Engineer: How does a nanobody grip a site where greasy helical side chains lie among charged ones? The target is an SseB N-terminal domain-containing protein from Comamonadaceae.

Target sequence: MSSDILTALESKLQSAQQGQCSAPELFEEMLASQIIVLLDKPIAEDGRWDPTARPLTLNSPNGFAVMALFTMHEKAAPWVQQAPAHVHALFVDFAWIVRGLAPQVGLVINPGDALGLELQPETAQKLAVAARNLPTA

Starting nanobody: QVQLVESGGGLVQSGDSLRLSCTASGRIDNFLILGWYRQAPGKRRELVADILAELTTTYADSVKGRFTISRDNTKDTVYLQMNSLKPEDTAVYYCNAEALFNGKQYWGKGTQVTVSS

Here is the predicted structure of the unmutated complex.
Amino acid sequence: MSSDILTALESKLQSAQQGQCSAPELFEEMLASQIIVLLDKPIAEDGRWDPTARPLTLNSPNGFAVMALFTMHEKAAPWVQQAPAHVHALFVDFAWIVRGLAPQVGLVINPGDALGLELQPETAQKLAVAARNLPTA
Amino acid sequence: QVQLVESGGGLVQSGDSLRLSCTASGRIDNFLILGWYRQAPGKRRELVADILAELTTTYADSVKGRFTISRDNTKDTVYLQMNSLKPEDTAVYYCNAEALFNGKQYWGKGTQVTVSS
């Protein structure tokens, strides 16, 4: 890694892997975080997700599709080379992602990286329920 | 290796209450999902209730309003409070935990609940 400064979410992921951060603490941070999605079309002029743009989606070895999400651009770089149509990075609210996720699709954070986490479709739907119940900003 | 040990099952009459306990050999707040399943004779194992971290609880329709899942992190224990029991609740009840990072599931050996009419 060219930088060892972790984002708050990355710090919680690392701590959780070491058994020093609980799952509730990790998911509270995740639901409050912005995260990178790689899109197959340019970011809209207003800085938002173009509604026709599709996110990078992978096939989990566990038998379901997953939307790929990244805690920082460095984590996304290897995947740009493997999926060159998906080169447009956008920071979005994780809570917004889960609220809009199709029921059969899971999530993978930092695929192929040590700070990775895969969430099954059923887990992502339960997070969507939690996201809808968040206090308003 | 995480071990899950259920207790609290038994024979009761229709309308009675029981509380099931599941004690883990490790910290339960390290798990992604903790839950209770049941399997009646000749039926598939079915979800009764689970809790994602401390965020979202899910209940089977057949037990909503009667059963409550809860957890006590200081005792590394998950509970299933079962009120207004019916003969159709008769089953072996299993504790389940899903690991946060590797997707591994852990199962208890089960505890029998029998509800006589």

Analyst: It has to cover nonpolar surface while leaving polar groups with partners or water. All structures and binding effects here come from computation, not measurement. Numbering runs sequentially along each chain, with no antibody scheme.

Engineer: Is it correct that D29S/E98N outperforms the starting design?

Analyst: No, its predicted binding is far weaker. Beforehand, CDR1's Asp29 rests on target Ser22 and shares a backbone hydrogen bond with Ala23, while CDR3's Glu98 hydrogen-bonds to target Gln120. The variant cannot be placed reliably, and neither edit can be blamed alone.

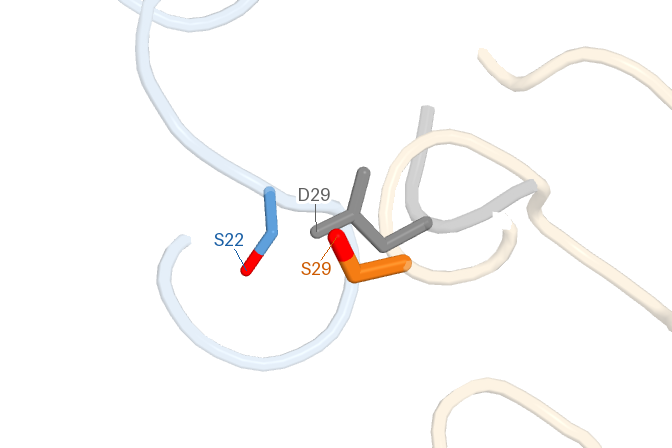
D29S beside target Ser22, with the old side chain gray, the new one orange and target residues blue. Each close-up shows one of several predicted models, with close polar atoms joined by dashes; only those that persist from model to model count as bonds in the text.

Engineer: What would you expect from G103F in CDR3?

Analyst: Probably stronger binding. Glycine has no lasting contact, whereas phenylalanine lies against target Asn62, Glu118 and Gln120. Even polar side chains have carbon stretches, which the ring plausibly covers. This becomes the current lead.

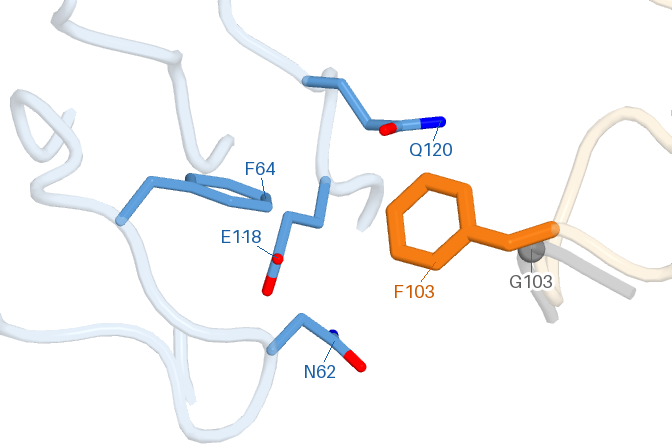
G103F with target Asn62, Phe64, Glu118 and Gln120.

Engineer: Does F103H enhance binding?

Analyst: No, predicted binding is about level. Histidine stays against target Gln120 and trades the other packing for a hydrogen bond to the Glu118 backbone. Either ring seems to serve, and the binder keeps Phe103.

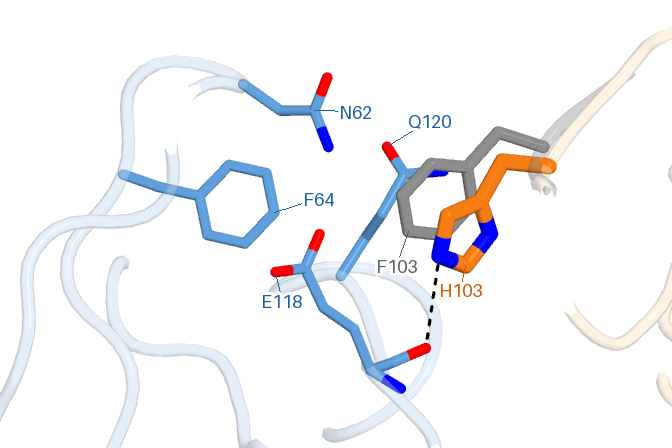
F103H with target Asn62, Phe64, Glu118 and Gln120.

Engineer: In which direction does F101Y push binding?

Analyst: Downward, in the prediction. CDR3's Phe101 meets target Ala16, Gln17 and Leu117, and tyrosine loses the Ala16 contact. Binder Leu100 also shifts its packing from target Ala23 to Leu117. The added hydroxyl may fit poorly in this largely nonpolar spot.

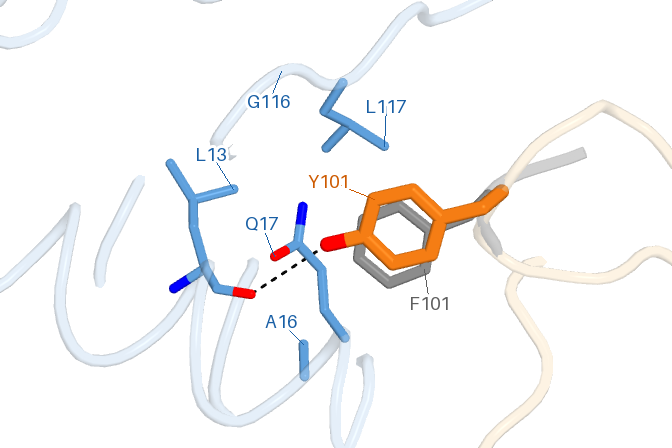
F101Y among target Leu13, Ala16, Gln17 and Leu117.

Engineer: Is it fair to say L32A outperforms the current lead?

Analyst: Yes, it is predicted to bind better, and it is carried forward. This CDR1 position keeps target Phe27 but gives up Thr123. Binder Ile33 now reaches target Lys126, and binder Leu52 and Ala53 reach Phe27, although Ala53 leaves target Ala23 and binder Leu55 leaves Phe27. A smaller side chain may let its neighbors settle closer.

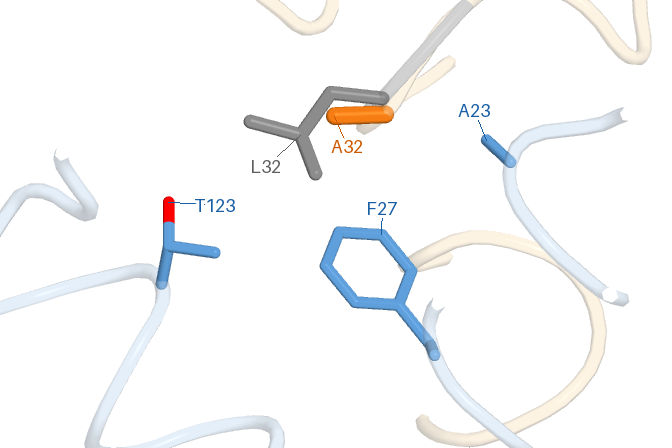
L32A with target Ala23, Phe27 and Thr123.

Engineer: What should I expect from F31S, next door?

Analyst: Likely weaker binding. Both side chains only graze target Ala23, and binder Arg27 even gains a hydrogen bond to the backbone of target Gly19. The contacts don't explain the decline.

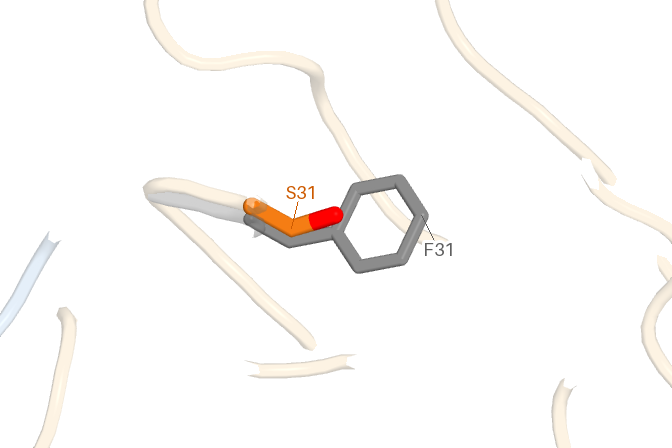
F31S in the binder.

Engineer: Does N30Q/L52A improve binding?

Analyst: No, predicted binding falls sharply, with no dependable bound arrangement. In the current lead, CDR1's Asn30 merely brushes target Gly19, Cys21 and Ala23, while CDR2's Leu52 nestles against target Phe27, Lys126 and Leu127. Losing that packing is the likelier cause, though this step doesn't isolate it.

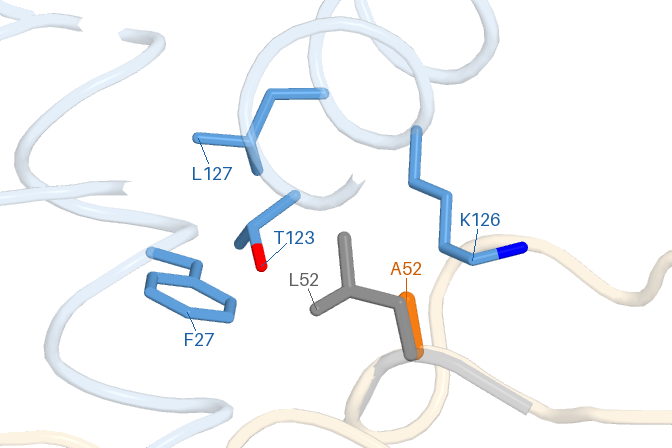
L52A with target Phe27, Thr123, Lys126 and Leu127.

Engineer: Which way does N30Q/L100V move binding?

Analyst: Upward, as modelled, so both edits join the current lead. Binder Gln30 only skims target Ala23. In CDR3, Leu100 presses on target Ala23, Leu26, Phe27 and Leu117, whereas valine makes just glancing contacts. Binder Arg27 gains its bond to target Gly19, and binder Ala53 loses target Phe27. These contacts don't readily explain the gain, and neither edit earns separate credit.

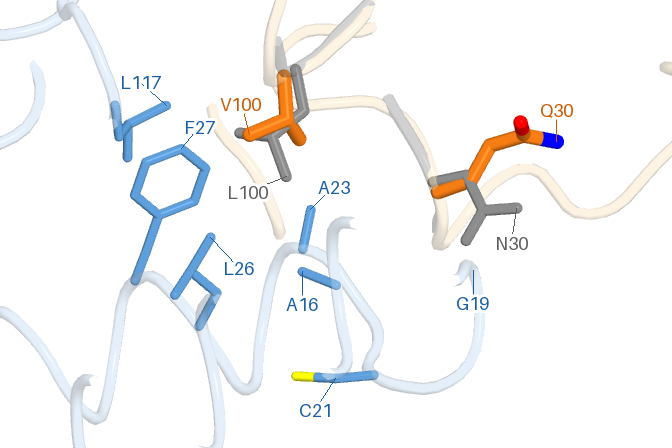
N30Q/L100V with target Gly19, Ala23, Leu26, Phe27 and Leu117.

Engineer: Is it correct that T58S beats the current lead?

Analyst: No, the two are predicted to be on par. Either hydroxyl at this CDR2 position hydrogen-bonds to target Lys126, so threonine's methyl seems to matter little. The binder retains Thr58.

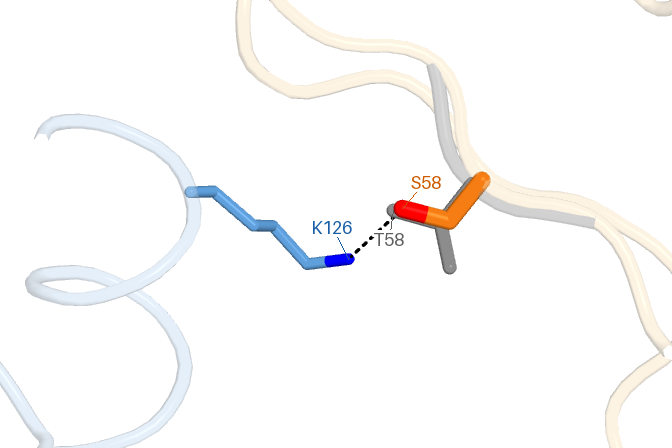
T58S beside target Lys126.

Engineer: What would you expect if D50P/L52I were applied?

Analyst: Much weaker binding is likely, and no trustworthy placement emerges. CDR2's Asp50 forms a salt bridge with target Lys126, albeit near the like-charged Glu122. Proline removes that charge and constrains the backbone, while isoleucine reshapes the side chain facing target Phe27 and Leu127. Either or both could be responsible.

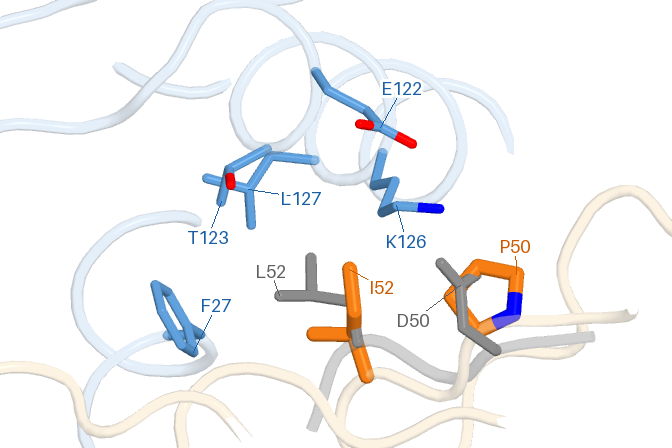
D50P/L52I laid onto the earlier design's pose, with target Phe27, Glu122, Lys126 and Leu127.

Engineer: Does A53D strengthen binding?

Analyst: No, it greatly reduces computed binding. CDR2's Ala53 sits on target Pro24, while aspartate just brushes target Ala130. Binder Glu54 and Leu55 lose their packing on target Pro24 and Ala130, respectively, though binder Phe103 gains target Phe64. A carboxylate is costly to strip of water and probably unsettles the loop on this nonpolar patch.

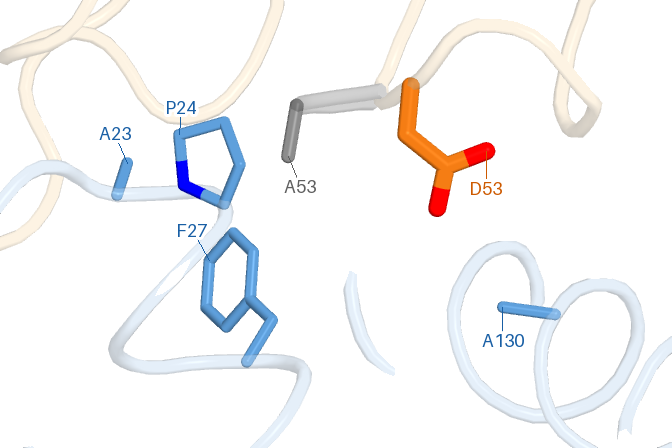
A53D with target Ala23, Pro24, Phe27 and Ala130.

Engineer: Where does F31D take binding?

Analyst: Steeply downward, by prediction. Unlike phenylalanine, aspartate lies against target Ala23 and bonds to its backbone. However, binder Asp29 loses target Ser22 and Ala23, and binder Arg27 loses target Gly19. Binder Glu98 also nears the target's like-charged Glu122. Displacing CDR1's existing contacts appears to outweigh the new bond and some added CDR2 packing.

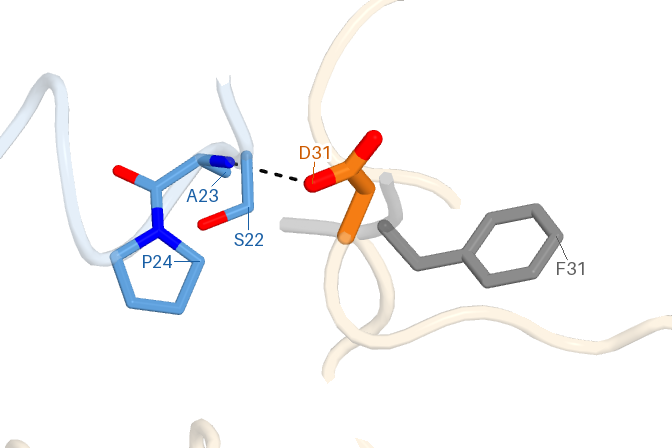
F31D with target Ser22, Ala23 and Pro24.

Engineer: Would it be accurate to say D29R outperforms the current lead?

Analyst: No, it is predicted to underperform. Arginine preserves aspartate's contacts with target Ser22 and Ala23, adding a hydrogen bond to Ser22 and packing against Pro24. Yet binder Arg27 loses its bond to target Gly19, perhaps because two nearby positive charges disturb the loop.

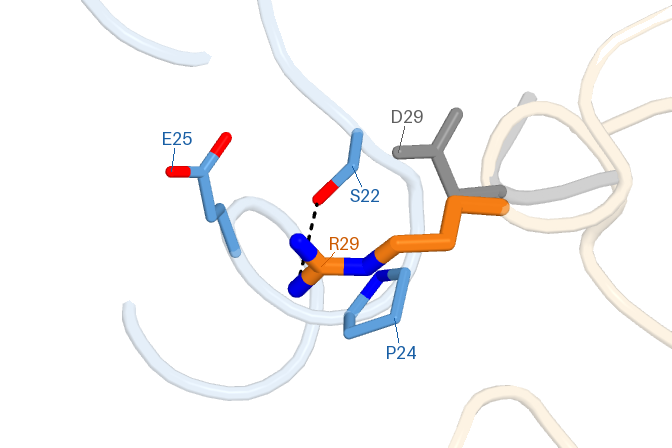
D29R with target Ser22, Pro24 and Glu25.

Engineer: What do you anticipate from L52T?

Analyst: Expect far weaker binding, with no reliable fit to the target. This step isolates binder Leu52. Shorter, polar threonine presumably cannot replace its hydrophobic contact with target Phe27, Leu127 and the carbon chain of Lys126.

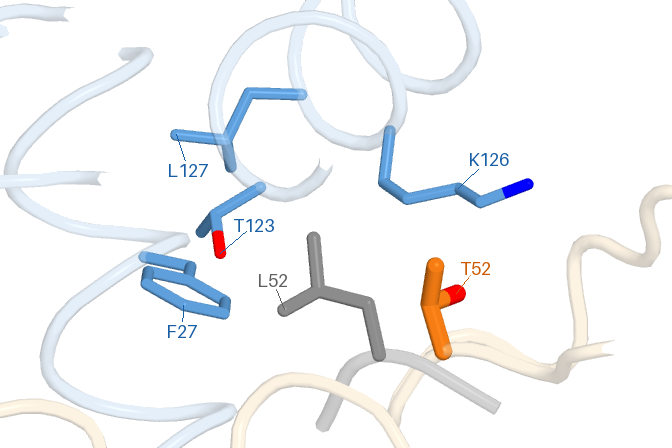
L52T with target Phe27, Thr123, Lys126 and Leu127.

Engineer: Does L55P/F103D enhance binding?

Analyst: No, modelled binding drops a long way. In CDR2, proline loses leucine's hold on target Ala130, and binder Thr56 lets go of target Lys126. In CDR3, aspartate bonds to target Asn62 but gives up the ring's packing and brings negative charge beside target Glu118. Both changes look costly, but their shares are unknown.

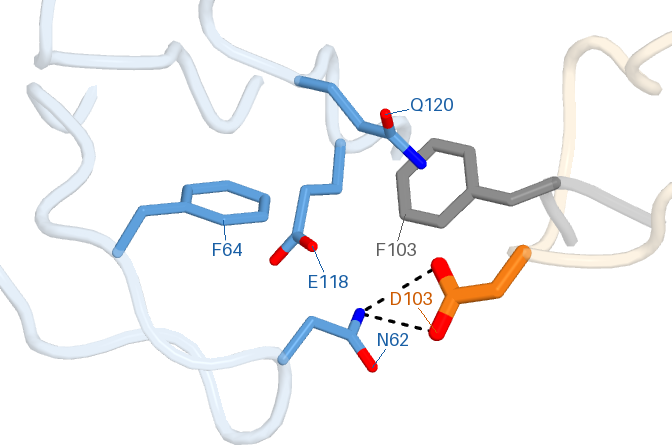
F103D with target Asn62, Phe64, Glu118 and Gln120.

Engineer: In which direction does L55Y push binding?

Analyst: Downward, as computed. Tyrosine keeps the contact with target Ala130 and adds a hydrogen bond to the Pro24 backbone. Binder Ala53 regains target Phe27, and binder Glu54 moves away from the target's like-charged Glu28. These changes look helpful, so they leave the loss unexplained.

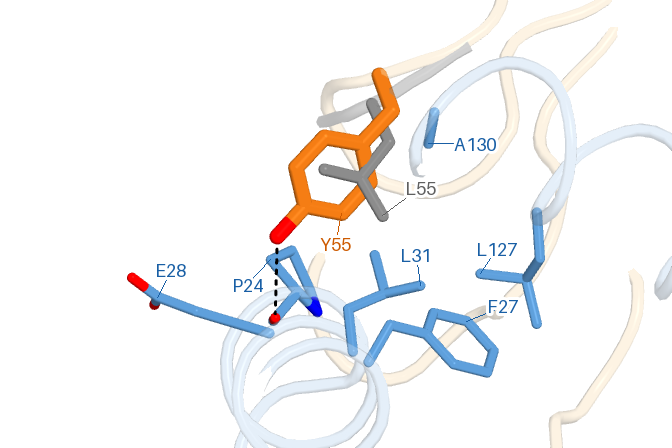
L55Y with target Pro24, Phe27, Glu28 and Ala130.

Engineer: Which design comes out best overall?

Analyst: The one carrying N30Q/L32A/L100V/G103F. It is predicted to bind far better than the start, with a confidently modelled interface.

Final nanobody: QVQLVESGGGLVQSGDSLRLSCTASGRIDQFAILGWYRQAPGKRRELVADILAELTTTYADSVKGRFTISRDNTKDTVYLQMNSLKPEDTAVYYCNAEAVFNFKQYWGKGTQVTVSS

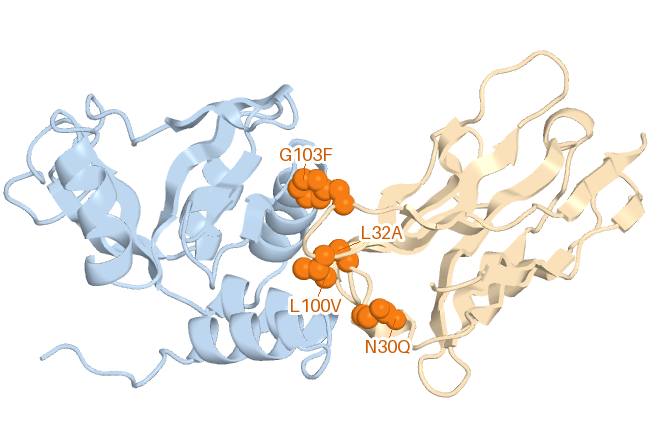
The final complex, with the target pale blue, the binder pale orange and side chains that differ from the start as orange spheres.

Engineer: So what does this target want from a binder?

Analyst: The predictions favor a hydrophobic center, with binder Leu52 against target Phe27, Lys126 and Leu127. Around it they favor small alanines at binder positions 32 and 53, and leucine at 55. Target Lys126 takes a salt bridge from binder Asp50, a backbone hydrogen bond from binder Thr56, and a hydroxyl from threonine or serine at 58.

In CDR3, they favor Phe101 against target Ala16, Gln17 and Leu117, and a ring at 103, either phenylalanine or histidine, beside target Gln120. Binder Val100 is supported only together with Gln30. In CDR1, they favor keeping Phe31, along with the bonds from Arg27 and Asp29 to the target backbone.

They disfavor threonine at binder position 52, aspartate at 31 or 53, serine at 31, arginine at 29, and tyrosine at 55 or 101. An extra hydrogen bond is no assurance of better predicted binding, especially when neighboring contacts are lost.